# Editing a nanobody against an SHSP domain-containing protein

Target, an SHSP domain-containing protein from Pentapetalae: MLAEGDKQLDASVVDLGPPADWVKIRVRETKDCFEVYALVPGLLREEVQVQSDPAGRVVITGQPEQLDNPWGITPFKKVVNLPARIDPLQTSAVVSLHGRLFVRVPFEQ

Starting nanobody, numbered sequentially along its chain: QVQLVESGGGLVQPGRSLRLSCAASGYTISGEIMAWYRQAPGKQRELVASIYDDDYTYYADSVKGRFTISRDNGKNTVYLQMNSLKPEDTAVYYCNVRGKDYWGQGTQVTVSS

Predicted starting complex, target first:
Amino acid sequence: MLAEGDKQLDASVVDLGPPADWVKIRVRETKDCFEVYALVPGLLREEVQVQSDPAGRVVITGQPEQLDNPWGITPFKKVVNLPARIDPLQTSAVVSLHGRLFVRVPFEQ
Amino acid sequence: QVQLVESGGGLVQPGRSLRLSCAASGYTISGEIMAWYRQAPGKQRELVASIYDDDYTYYADSVKGRFTISRDNGKNTVYLQMNSLKPEDTAVYYCNVRGKDYWGQGTQVTVSS
Repeated sequence: MLAEGDKQLDASVVDLGPPADWVKIRVRETKDCFEVYALVPGLLREEVQVQSDPAGRVVITGQPEQLDNPWGITPFKKVVNLPARIDPLQTSAVVSLHGRLFVRVPFEQ
Repeated sequence: QVQLVESGGGLVQPGRSLRLSCAASGYTISGEIMAWYRQAPGKQRELVASIYDDDYTYYADSVKGRFTISRDNGKNTVYLQMNSLKPEDTAVYYCNVRGKDYWGQGTQVTVSS
């Protein structure tokens, strides 16, 4: 079958910590990487951490400074399982001022 | 038939330690997120700790630094080492495969003078 360009994946997302359904995650695949889009409104860049490993696991951790905040922003640790091996050393992440996390996850070289 | 069996609970004095075990049968835990929950009388069940393979763990703030979750995939077993136990740790402790409806029957931990 012909190769497609970018497409959205139904990647497995599991909470390692307490459930945080307010965090929405979508995953896309391009020709040379996976892209992970996470909505994390109310978190600053320093309150978000991204880790990955070659087996295709991407771990997104959110730790709000104010735990009793009135907006329902809670700590979380989510594992995104990508369907191929990846390159953790080339993985990059940015958080916008609007709490949009983008993670670029290149395939294993 | 999937079965999770918790053991190692008991009655202990504050400051003492216990080690809980959760043996799985009919299901291979390798590659799964395994978790320990607890429920005290009149309270909601709360997540205590979880582990994803050997690499990633989570601990509730109330137990961080005192409890350690671990696993032995060769024995298909998950452990919870509970040090410096306090009366507020009194609860029934349950083992669970995260994302699946597989639970054990629980093991009682009572911390009392």

All structures and binding effects here come from evaluating computer-built interfaces, not from measurements.

## Y52E and R98W

What happens when the binder receives Y52E in CDR2 and R98W in CDR3?

Result: The pair is computed to be highly unfavorable, with no reliable pose. In the parent sequence, Y52 lies against target R57 and V79 and hydrogen-bonds to N81, while R98 hydrogen-bonds to the backbone of target D15, L16 and G17. Either loss could be responsible.

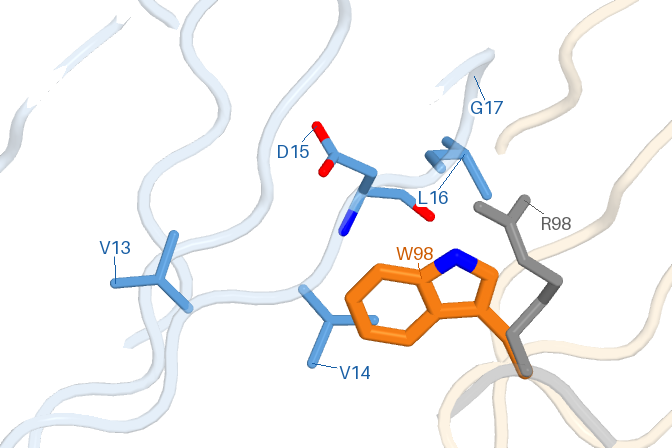
R98W overlaid on the parent pose near target V14 to G17, with the old side chain gray, the new one orange and the target blue. Here and below, any dashes link polar atoms that lie close in one sampled model; the text follows the consensus of the predictions, so the two can differ.

## Y52F and Y56R

How does CDR2 respond to Y52F with Y56R?

Result: The modelled interface deteriorates sharply, and the binder's position becomes uncertain. Binder Y52 loses its hydroxyl, and Y56 loses the ring that covers target V59 and the hydroxyl that bonds to target D53. The two effects cannot be separated here.

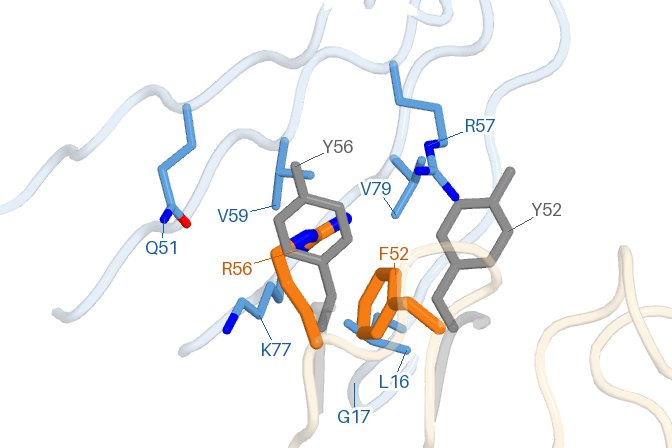
Y52F and Y56R overlaid on the parent pose near target R57, V59 and V79.

## Y52F

What does Y52F do alone?

Result: This mutant is predicted to bind more weakly. Binder F52 still rests against target R57 and V79, but the hydrogen bond to N81 disappears, suggesting that the tyrosine hydroxyl contributes.

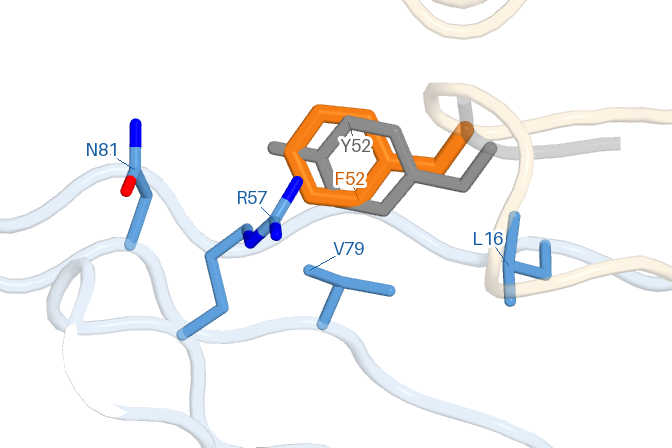
Y52F beside target R57, V79 and N81.

## T57K and Y58F

What follows from the neighboring CDR2 edits T57K and Y58F?

Result: The calculation strongly disfavors them and finds no dependable arrangement. Binder T57 originally bonds to target K77 through its backbone, and Y58 covers target L16, G17 and P18. A lysine near K77 might be repelled, but the missing hydroxyl could also matter.

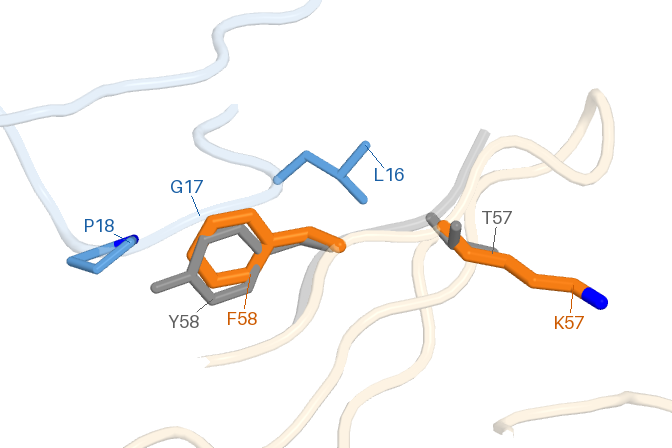
T57K and Y58F overlaid on the parent pose near target L16, G17 and P18.

## S50P and Y58A

How does the binder fare with S50P and Y58A in CDR2?

Result: Predicted binding is far weaker, without a convincing pose. Proline lacks the hydroxyl with which binder S50 can bond to the backbone of target L16, and alanine removes the ring lying over that same loop. Both are plausible causes.

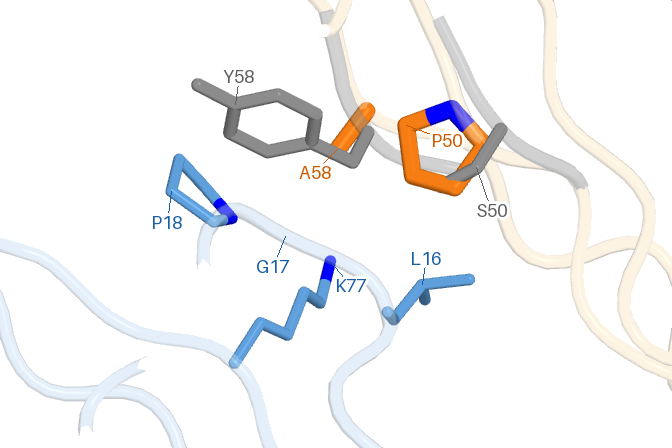
S50P and Y58A overlaid on the parent pose near target L16 to P18 and K77.

## Y58S

What if the only edit is Y58S?

Result: It is computed to be very unfavorable, leaving the complex unresolved. Serine retains a hydroxyl but cannot span target L16, G17 and P18, so this loop probably needs a broad side chain against it.

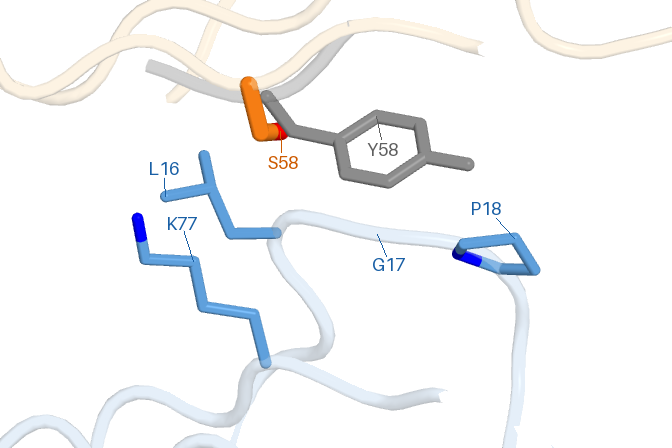
Y58S overlaid on the parent pose near target L16, G17 and P18.

## Y56K

What is the effect of Y56K in CDR2?

Result: The modelled interface deteriorates greatly, and no trustworthy pose emerges. Lysine could in principle pair with target D53, but it gives up the ring against V59 and brings positive charge near target R57. Those costs may dominate.

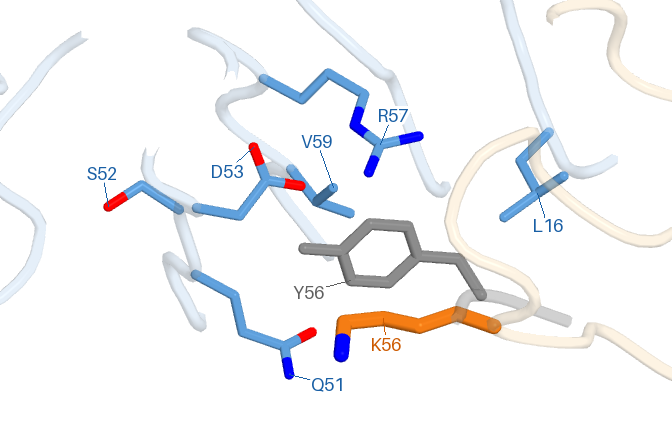
Y56K overlaid on the parent pose near target D53, R57 and V59.

## Y52P

How does proline behave at binder position 52?

Result: Y52P is heavily disfavored by the calculation, which cannot place the binder with confidence. Proline lacks tyrosine's reach toward target R57, V79 and N81, and may also distort CDR2.

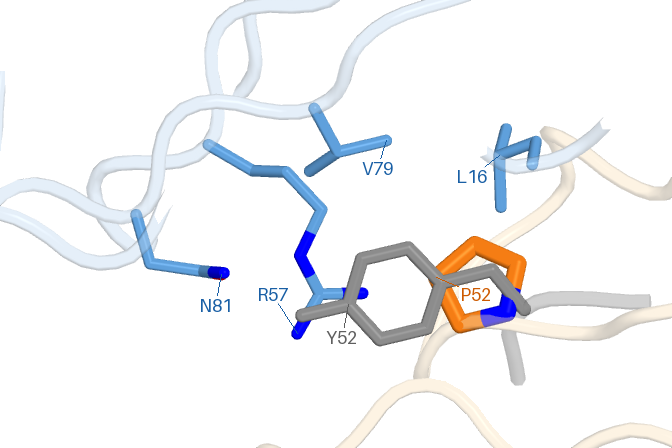
Y52P with target R57, V79 and N81.

## Y52D

What does the acidic edit Y52D do?

Result: The mutant is predicted to bind more weakly. Binder D52 forms a salt bridge with target R57 and touches L16, while binder Y56 gains contact with R57. These gains apparently do not repay the lost packing on target V79 and hydrogen bond to N81.

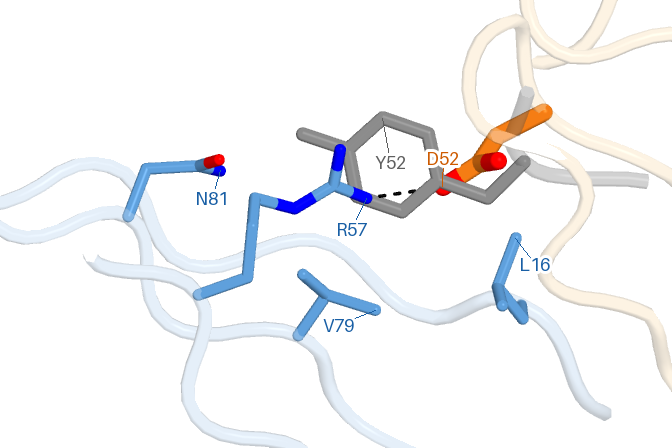
Y52D among target L16, R57, V79 and N81.

## Y52E

And Y52E on its own?

Result: The calculation disfavors it strongly and yields no credible pose. Removing the tyrosine's packing and hydrogen bond is a likely cause, although the contacts do not explain why glutamate fares worse than aspartate.

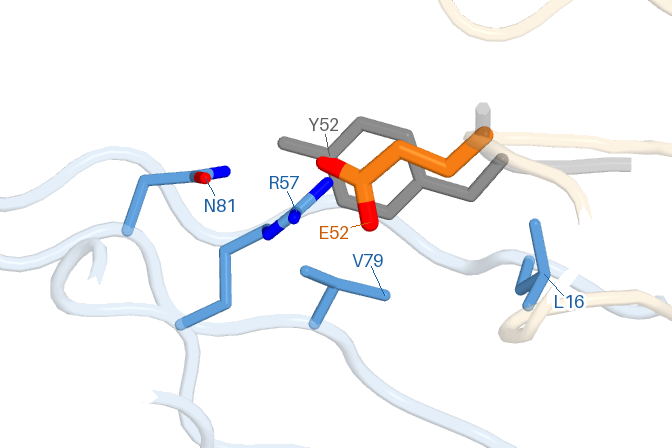
Y52E with target R57, V79 and N81.

## I33V

What happens with I33V in CDR1?

Result: The modelled interface improves, and this mutant becomes the parent sequence. Binder V33 keeps isoleucine's contacts with target V14 and L16. Binder Y52 moves from target R57 onto those same hydrophobic residues, while Y56 picks up R57. The benefit may come from this repacking.

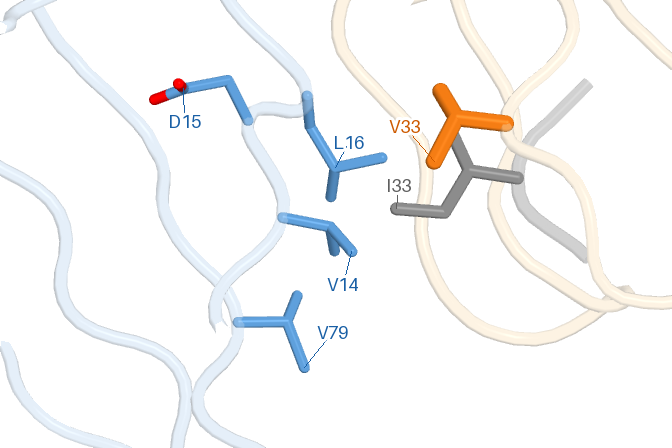
I33V beside target V14, L16 and V79.

## D53S and Y56R

How do the binder's CDR2 edits D53S and Y56R perform?

Result: Much weaker binding is predicted, with no settled pose. Binder D53 can no longer form its salt bridge with target R57, and binder Y56 gives up its packing on R57 and V59 and its bond to target D53. Losing an acid while adding a base near R57 may be costly, though neither edit is isolated.

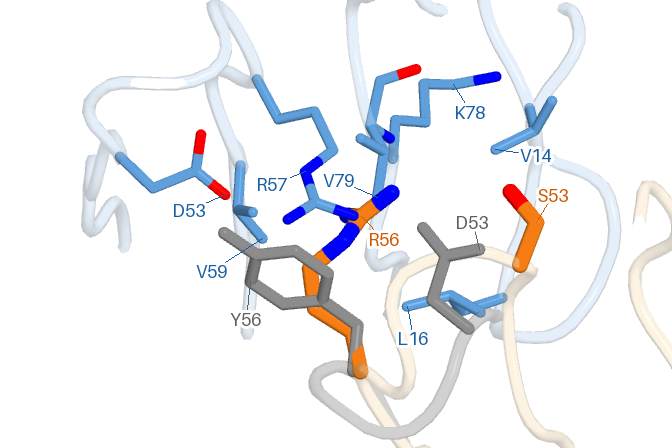
D53S and Y56R overlaid on the parent pose near target D53, R57 and V59.

## D54G

What does D54G change in CDR2?

Result: The edit is computed to be favorable and is carried forward. Neither residue touches the target consistently, so glycine may act by relaxing the loop. Binder V33 gains target V79, and Y52 shifts from target V14 and L16 to R57 and V59. Binder T57 loses its backbone bond to target K77.

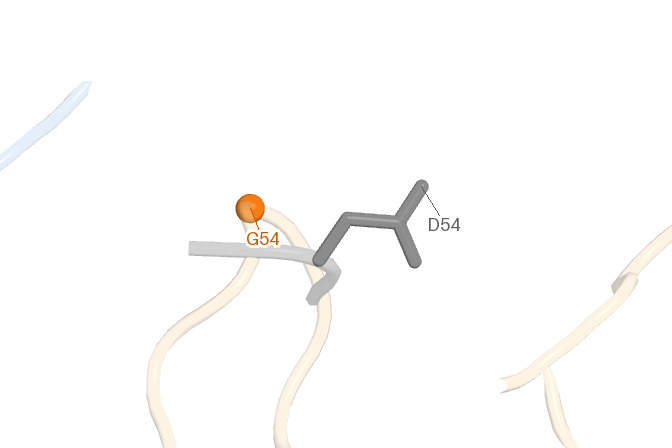
D54G, with the earlier binder overlaid on the new pose and no target residue close enough to draw.

## G31R and V33L

What comes of combining G31R and V33L in CDR1?

Result: This mutant is predicted to bind more tightly, and both edits join the parent sequence. Binder G31 only grazed target N81, and R31 has no lasting contact. L33 holds target V14 and L16 but lets go of V79.

Binder Y52 returns from target R57 and V59 to V14 and L16, Y56 gains packing on target D53, and S50 loses packing on target L16. Neither edit can be credited alone.

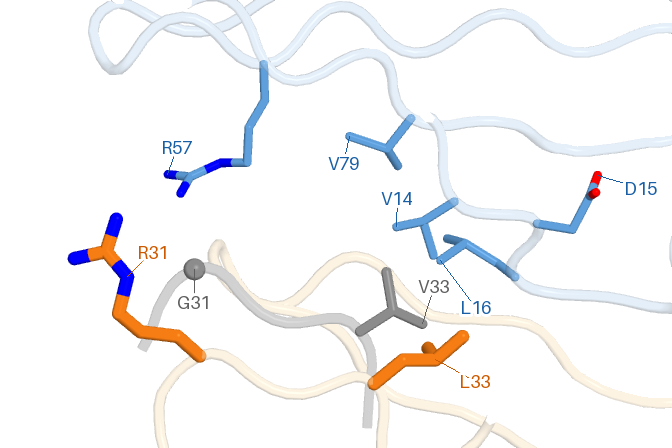
G31R and V33L near target V14, L16 and V79.

## S50Y

What is the effect of S50Y in CDR2?

Result: The modelled interface deteriorates severely, with no reliable placement. Binder S50 hydrogen-bonds to the backbone of target L16, and tyrosine is probably too long to put its hydroxyl in the same spot.

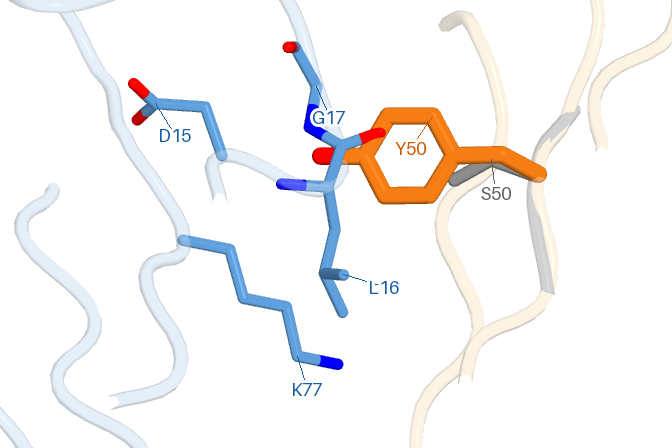
S50Y overlaid on the parent pose near target D15, L16 and G17.

## Y52F and D53W

How does the binder respond to Y52F together with D53W?

Result: The pair is strongly disfavored by the calculation. Binder F52 keeps its packing but loses the hydrogen bond to target N81. Binder W53 trades the salt bridge with target R57 for packing and a backbone hydrogen bond, and L33 loses target L16. Y52F alone cost less in an earlier parent, so D53W probably adds to the penalty.

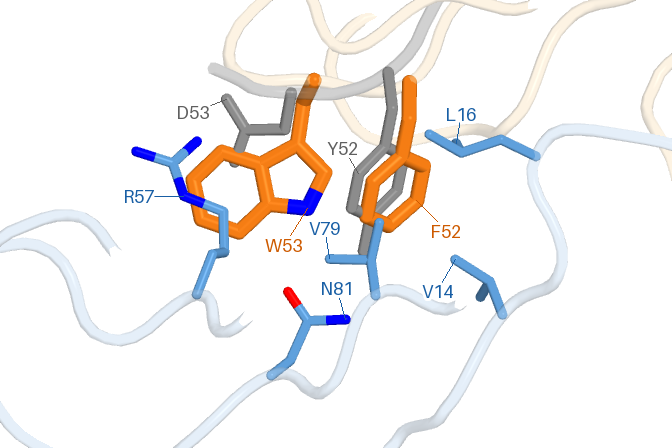
Y52F and D53W near target R57, V79 and N81.

## What this target wants from a binder

The best design carries G31R, I33L (by way of valine) and D54G. It is predicted to bind far more tightly than the start, with a confidently modelled interface.

Final sequence: QVQLVESGGGLVQPGRSLRLSCAASGYTISRELMAWYRQAPGKQRELVASIYDGDYTYYADSVKGRFTISRDNGKNTVYLQMNSLKPEDTAVYYCNVRGKDYWGQGTQVTVSS

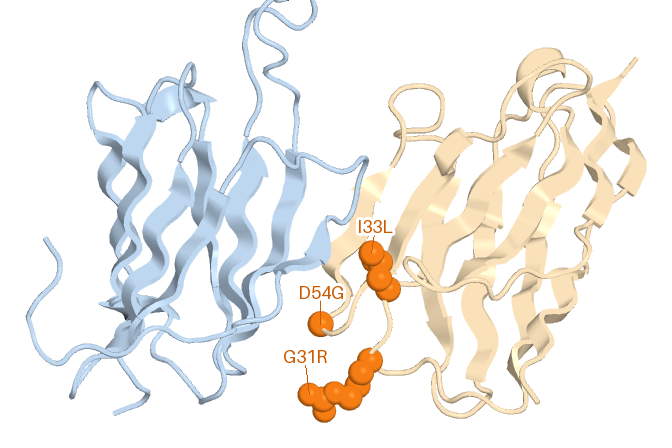
The final complex, with the target pale blue, the binder pale orange and side chains differing from the start as orange spheres.

The predictions favor an aliphatic side chain at binder position 33, against target V14 and L16, and tyrosines at three CDR2 positions. Y52 packs on target V14, L16, V79 and N81 and hydrogen-bonds to N81. Y56 covers target R57 and V59 and bonds to target D53, while Y58 lies over target L16 to P18.

Around these, the favored design keeps a small S50 and a long R98 bonding to the backbone of the target loop at L16 and G17, with framework L47 against G17. Binder D53 supplies an acid for target R57, and the T57 backbone again bonds to target K77. The edits at 53, 57 and 98 all came in pairs, so those preferences are less certain.

The calculations argue against replacing the three tyrosines, putting positive charge at 56, or placing bulk or proline at 50. The predicted gains come instead from CDR1 edits and a glycine at 54, which leave the CDR2 contact side chains in place.